Editing an antibody against an ArsR family regulator

An arginine projects from a helix of the target, an ArsR family transcriptional regulator from Actinomycetes, and meets acidic and aromatic side chains of an antibody Fv. All structures here are computed, and each effect on binding is a judgement of a modelled interface, not a measurement.

Target: MDESHLLAVVNARHLVDDLQTIRRGWESKITARRNSAVHRVADLLIKHPVINAQLVSDQLHIAIGNVYRYLDPLVEARIIVELTDQGRNRAWRSPEVLSALDAFTERAGRRALFA

Starting Fv: VH: QVQLVQSGGEVKKPGASVKVSCKASGYTTPNYSISWVRQAPGQGLEWMGWISMSNGKTNYEQKFQGRVTMTTDTSTGTAYMELRSLTSDDTAVYYCARSRDWGDSGYYPLFLDVWGQGTTVTVSS VL: DIQLTQSPDSLAVSLGERATINCKSSQSVFDSKYNDVLFAWYQQKPGQPPKLLIYWVDLRRSGVPDRFSGSGSGTDFTLTISSLQAEDVAVYYCQQSRDGIGTFGGGTKVDIK

Predicted complex (target, then binder):
Amino acid sequence: MDESHLLAVVNARHLVDDLQTIRRGWESKITARRNSAVHRVADLLIKHPVINAQLVSDQLHIAIGNVYRYLDPLVEARIIVELTDQGRNRAWRSPEVLSALDAFTERAGRRALFA
Amino acid sequence: QVQLVQSGGEVKKPGASVKVSCKASGYTTPNYSISWVRQAPGQGLEWMGWISMSNGKTNYEQKFQGRVTMTTDTSTGTAYMELRSLTSDDTAVYYCARSRDWGDSGYYPLFLDVWGQGTTVTVSS
Amino acid sequence: DIQLTQSPDSLAVSLGERATINCKSSQSVFDSKYNDVLFAWYQQKPGQPPKLLIYWVDLRRSGVPDRFSGSGSGTDFTLTISSLQAEDVAVYYCQQSRDGIGTFGGGTKVDIK
């Protein structure tokens, strides 16, 4: 029990460190002004690595048409890539954040110390 | 890196047609539109229209309506622009350029972020 | 039909000095679908295709030097080069795309004085 709790804390800390490293790495890729909502979308991606225009509009309280202005520099920087090919439900994902979540899930599923 | 590679230059007689191709490399096909922009010798840029690579929708500048046809081949990622009934006033460099496609409806901002090398079309008798 | 008028037609500026290019639209270029102004600036050097510098009025493309900035509202837009360098000698074009219909300005040639 105590070792199981320690491993859970270590795995959670690894995820937090990965996400902090990812977010910090985006600062050099984002050329928008410091007060631009582009940075708020970047922050949102840490919590919601898959987004669409409606989610951004709702979470950041900006008009849905304005969302594309803030997605554009993130797509250019390859911070997000499109999830869907065609159709009305266009969505974007952060490959880096999703990869960090996959690595966390894999570490949590490996409990070799108890086997 | 996305690159746009255009077909070679052409010499045409008045009354003929020309069809210029524009092939994207490194491109994932449905999320861009291709605009065609021409530049006569010593002149500025003239936007002719765009075609969506995701659904084939077109929007032509009024001046070219009825003379221009834009098409795509989605299997190869190639856009085409055909201009008919050529006159000497059509002598120009023809560029293809892409802008982001935000969905399959309506129109998109025409922020032309990647340009082809240009195709020179000369119309002379 | 929206027309863009650039001024001046040509501009000579000493190295390291500020260059200012103006672009005026014949009507509003605000786009209600995007709730924003669809406006851009391009640089073209001889024998080369144009290069996008500024989009969404004031967003600088990745790799474009900090000395380039865009501003404006309503019908009046400005491209500023804060400290002109030798490699900035080019023709500059403004562009709007309200309703998905593109229009370029006539161009402004920038030279070193």

That arginine is R69, and its helix also carries Y68, D72 and E76. Binder residues are marked HC (heavy chain) or LC (light chain) and numbered sequentially along each chain; unmarked residues are the target's. Each candidate is compared with the parent, the best design so far.

1. LC Y34H + LC N35T + LC R61Y edits residues that contact N66 and Y68, A63 and N66, and E76, respectively. Computed against the parent, the outcome is strongly negative for binding. No reliable pose emerges. Tyrosine cannot reproduce the salt bridge to E76, but any of the edits could be responsible.

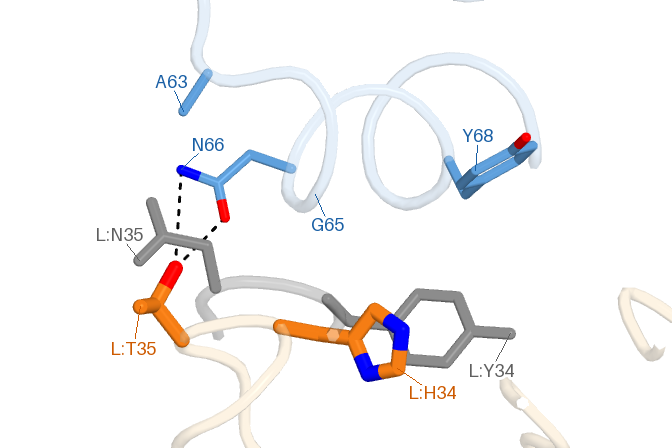
LC N35T and LC Y34H near A63, N66 and Y68, with old side chains gray, new ones orange and target residues blue. These views use one predicted model apiece and draw its polar contacts as dashes; a bond that most other predictions lack is treated as absent in the text.

2. LC D36K + LC Y55Q + LC L59F replaces a salt-bridge partner of R69, a tyrosine touching D72 and E76, and a leucine against P73. The candidate loses heavily on predicted affinity. Its placement is uncertain, though lysine would plausibly repel R69.

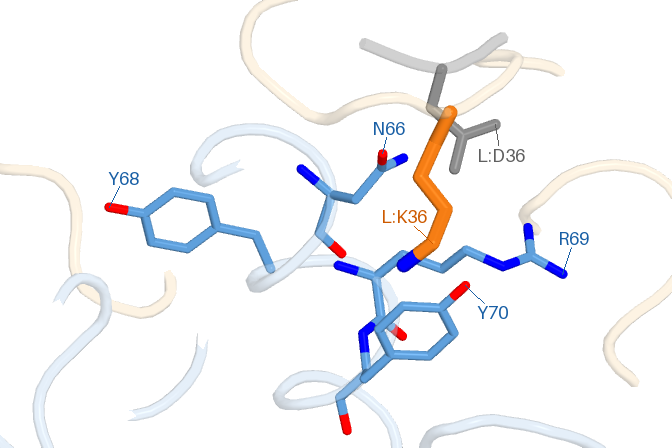
LC D36K near N66 and R69, overlaid on the parent's pose.

3. HC S52G + LC N35D + LC D58E alters a serine without steady contact, the asparagine beside A63 and N66, and an aspartate paired with R69. With these edits, the complex is expected to be more stable. LC D35 retains A63 and a backbone hydrogen bond with N66, and LC E58 still pairs with R69. No new contact explains the gain. This becomes the parent.

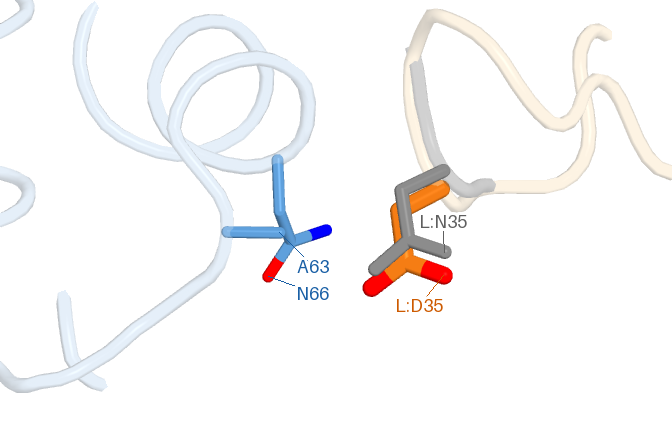
LC N35D beside A63 and N66.

4. LC Y55R + LC R60W changes the framework tyrosine at D72 and E76 and a CDR-L2 arginine with no steady contact in this parent. In the model, the binder appears better at binding the target. LC R55 bridges both carboxylates, LC W60 lies along T31, A32 and R33, and LC E58 gains a salt bridge to R33. Charge pairing and added loop contact probably both help. Both edits are carried forward.

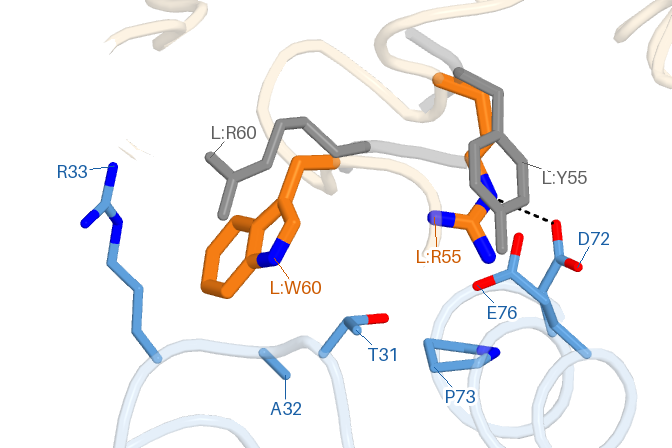
LC Y55R and LC R60W with T31, A32, R33, D72 and E76.

5. HC G103L + HC D104E + LC R55Y changes CDR-H3 residues that graze R90, Y68 and R88, and removes the arginine bridging D72 and E76. Introducing these edits sharply lowers predicted affinity. No dependable pose results. Tyrosine served at LC 55 earlier, so the CDR-H3 edits may share the blame.

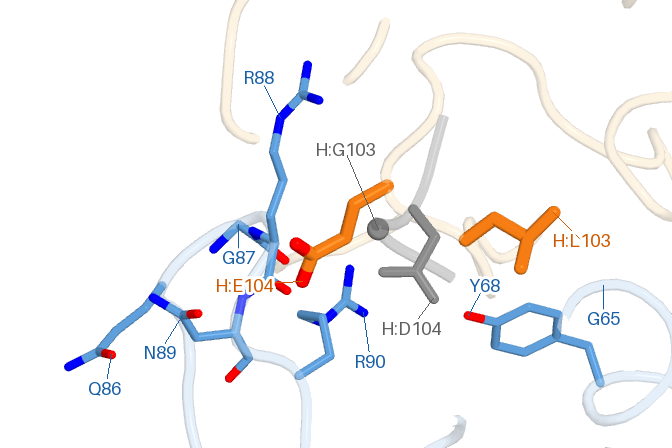
HC D104E and HC G103L near Y68, R88 and R90, overlaid on the parent's pose.

6. HC W102Q + LC W60M + LC R61N replaces the tryptophan nestled among Y68, L71, D72, V75 and W92, along with residues contacting the T31 loop and E76. For predicted binding, this is very harmful. The pose shifts: HC Q102 only brushes D72, LC M60 keeps just R33, and LC N61 disengages. Glutamine probably cannot cover the largely hydrophobic patch as an indole ring does.

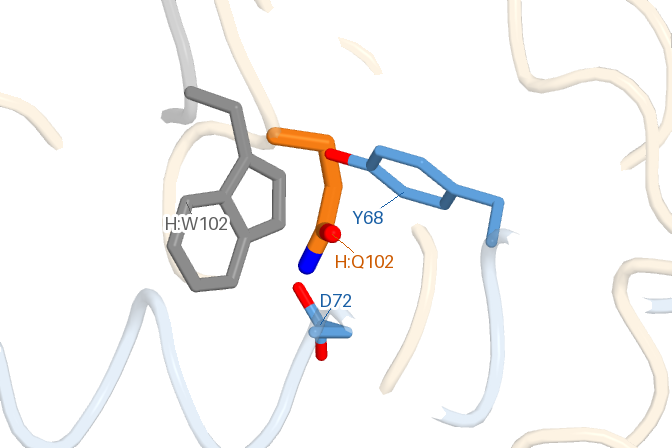
HC W102Q near Y68 and D72, with the parent overlaid on the new pose.

7. HC F111R + LC L59I edits a phenylalanine at the edge of D72 and the leucine against R69 and P73. The computed result is strongly negative for binding. The model finds no convincing placement. Burying a charge or moving a side-chain branch might disturb the loops, but contacts offer no explanation.

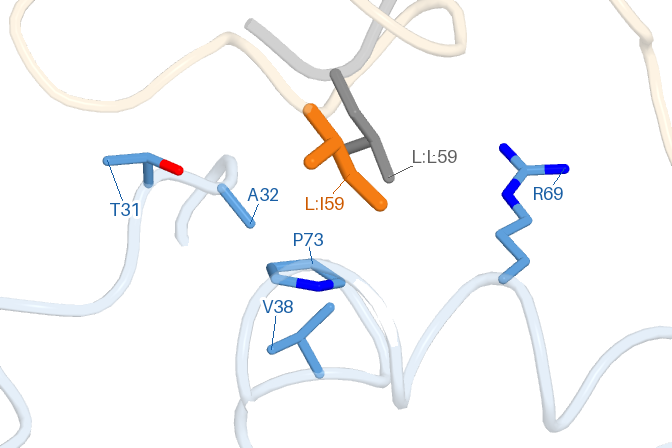
LC L59I near R69 and P73.

8. HC D104E + LC D36S + LC R55L alters a marginal neighbour of Y68 and R88, the aspartate holding N66 and R69, and the partner of D72 and E76. The candidate falls far behind on predicted affinity. HC E104 has no steady contact, LC S36 keeps only N66, and LC L55 scarcely reaches D72. The lost salt bridges are the likely cost.

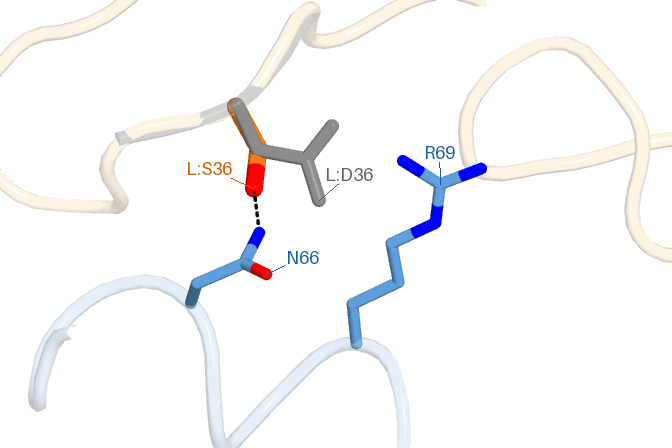
LC D36S beside N66 and R69.

9. HC D104G + LC R55P again changes the residue skirting Y68 and R88 and the arginine paired with D72 and E76. The complex is expected to be much less stable, and its pose is unresolved. Proline offers the carboxylates no charge and may distort the framework.

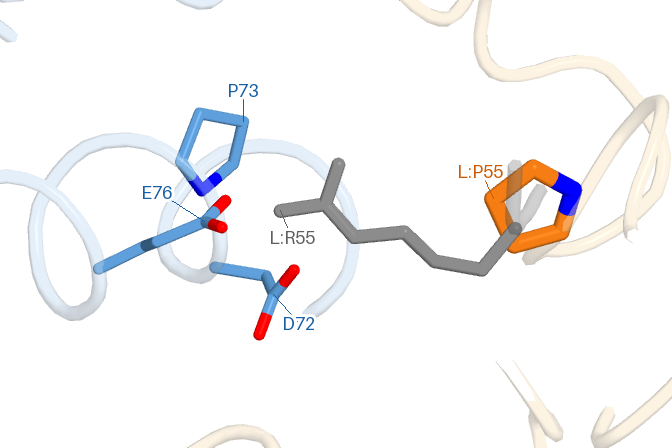
LC R55P near D72, P73 and E76.

10. LC D36E + LC R55S edits the partner of N66 and R69 and the partner of D72 and E76. The modelled binder appears far worse at binding. LC E36 preserves the R69 salt bridge but loses N66, while LC S55 hardly meets D72. Although LC R61 picks up D72, the missing arginine at LC 55 is the likelier cause.

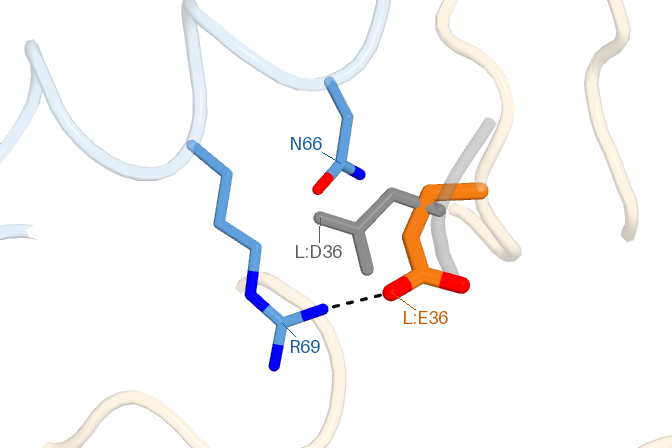
LC D36E beside N66 and R69.

11. HC G103D + LC D36F replaces the glycine grazing R90 and the aspartate bound to N66 and R69. These edits leave predicted affinity about the same. HC D103 gains a backbone hydrogen bond with R90, and LC F36 rests against R69, while HC D101 loses its R90 salt bridge. Gains may offset losses, and an acid at LC 36 seems dispensable here. The parent is retained.

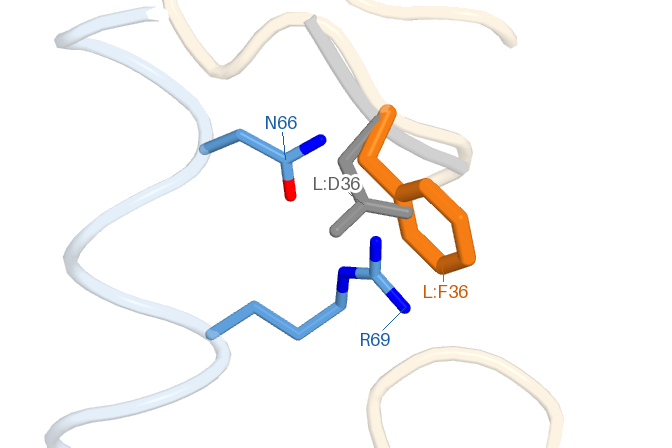
LC D36F beside N66 and R69.

12. HC N31L + LC R61G changes a CDR-H1 asparagine touching E82 and R90 and an arginine paired with E76. For modelled binding, the pair is harmful. HC L31 contacts D85 and R90 but cannot hydrogen-bond to E82, and LC G61 only skims E76. Both acids lose a polar partner, which probably accounts for the decline.

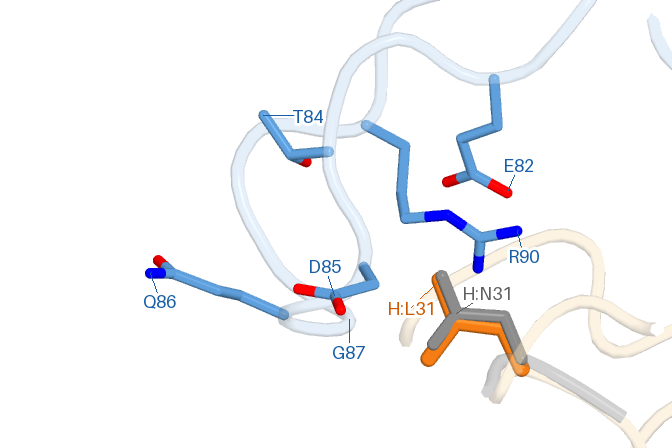
HC N31L near E82, D85 and R90.

13. LC L59F + LC R61V + LC S62T edits the leucine against R69 and P73 and neighbouring contacts to E76. The computed outcome is strongly negative for binding. LC F59 trades P73 for Y70, and LC T62 hydrogen-bonds to T31 and E76, but LC V61 forms no salt bridge. LC Y34 and LC D35 also lose their backbone bonds with N66, suggesting that the light chain sits differently.

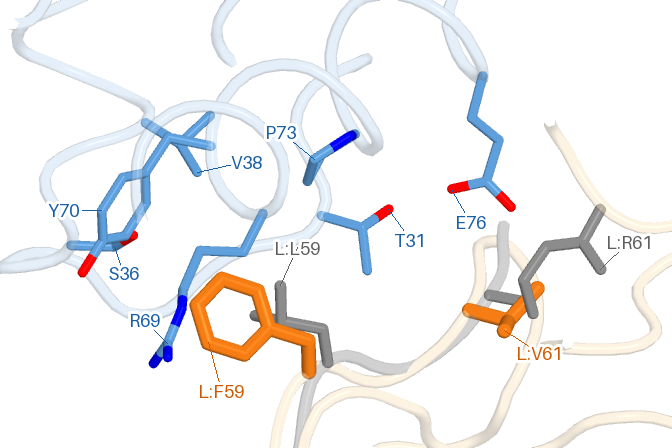
LC L59F and LC R61V near T31, R69, Y70, P73 and E76.

14. HC G103S + LC D36W + LC E58R changes the glycine near R90 and both acids paired with R69, of which LC E58 also reaches R33. The candidate loses badly on predicted affinity, with no trustworthy pose. Since phenylalanine was tolerated at LC 36, placing arginine between R33 and R69 is the stronger suspect, though tryptophan's bulk may contribute.

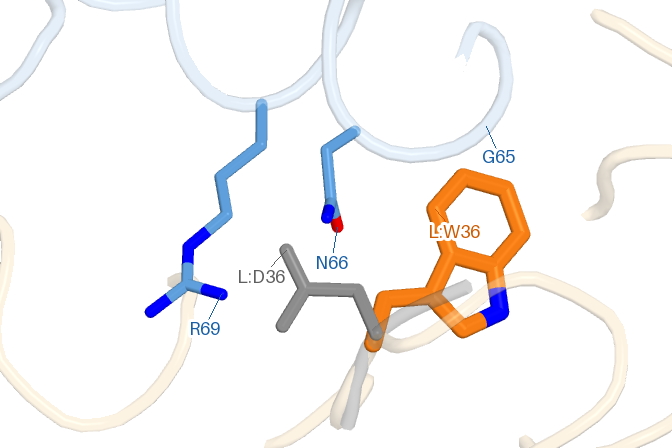
LC D36W near G65, N66 and R69.

15. LC R55H + LC W56Y replaces the arginine bridging D72 and E76 and the tryptophan spanning Y68, R69 and D72. The complex is predicted to be much less stable. LC H55 touches D72 without a salt bridge, LC Y56 retains only R69, and LC E58 loses its pairing with R69. Mostly neutral histidine and a smaller ring probably hold this helix less well.

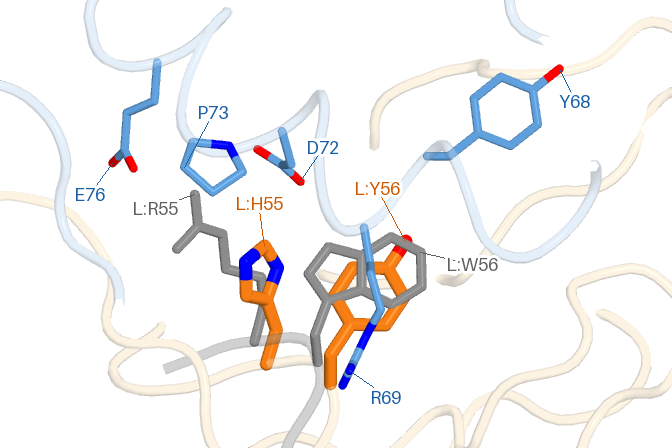
LC W56Y and LC R55H near Y68, R69, D72 and E76.

16. HC D101T + LC W56R + LC W60S removes the acid paired with R90 and the tryptophans on the R69 helix and T31 loop. In the model, the binder appears much worse at binding and has no settled position. Lost aromatic surface and a positive charge beside R69 are plausible causes.

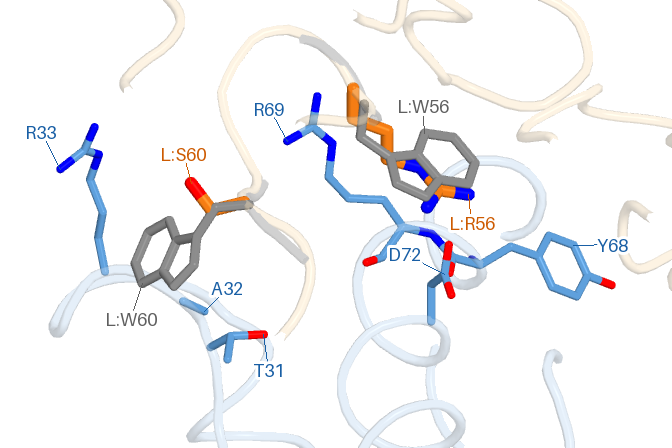
LC W56R and LC W60S near T31, R33, Y68, R69 and D72, overlaid on the parent's pose.

17. HC R100S + HC D101W + LC R61G edits residues contacting V75, R90 and E76, respectively. Introducing them greatly lowers predicted affinity. The pose is indeterminate; giving up salt bridges on both chains may be the reason.

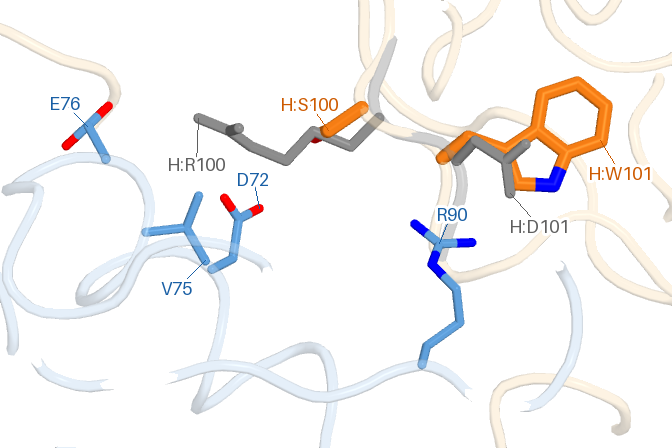
HC D101W and HC R100S near V75 and R90, overlaid on the parent's pose.

The best design is candidate 4, which carries HC S52G + LC N35D + LC Y55R + LC D58E + LC R60W. It has a confidently modelled interface and is predicted to bind better than the starting Fv.

Final Fv: VH: QVQLVQSGGEVKKPGASVKVSCKASGYTTPNYSISWVRQAPGQGLEWMGWIGMSNGKTNYEQKFQGRVTMTTDTSTGTAYMELRSLTSDDTAVYYCARSRDWGDSGYYPLFLDVWGQGTTVTVSS VL: DIQLTQSPDSLAVSLGERATINCKSSQSVFDSKYDDVLFAWYQQKPGQPPKLLIRWVELWRSGVPDRFSGSGSGTDFTLTISSLQAEDVAVYYCQQSRDGIGTFGGGTKVDIK

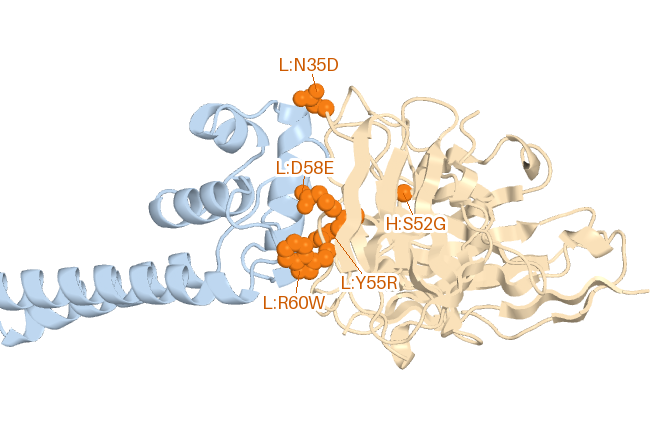
The final complex, with the target pale blue, the binder pale orange and side chains that differ from the start as orange spheres.

Because every candidate combines edits, preferences at single positions remain inferences. The predictions favor charges matched to each part of the site: arginines at LC 55 and LC 61 for the acidic D72 and E76 patch, glutamate at LC 58 for R33 and R69, and aspartate at HC 101 for R90. They also favor broad tryptophan rings, at HC 102 against Y68, L71, V75 and W92, at LC 56 along the helix, and at LC 60 on the T31 loop. Hydrogen bonds from LC 34 and LC 35 to N66, and from HC 31 to E82, complete the interface. LC 36 and HC 103 show some latitude when changed together to phenylalanine and aspartate. The changes to avoid, by these predictions, are positive charges facing R69, uncharged replacements for the arginines at E76, and smaller side chains in place of the tryptophans.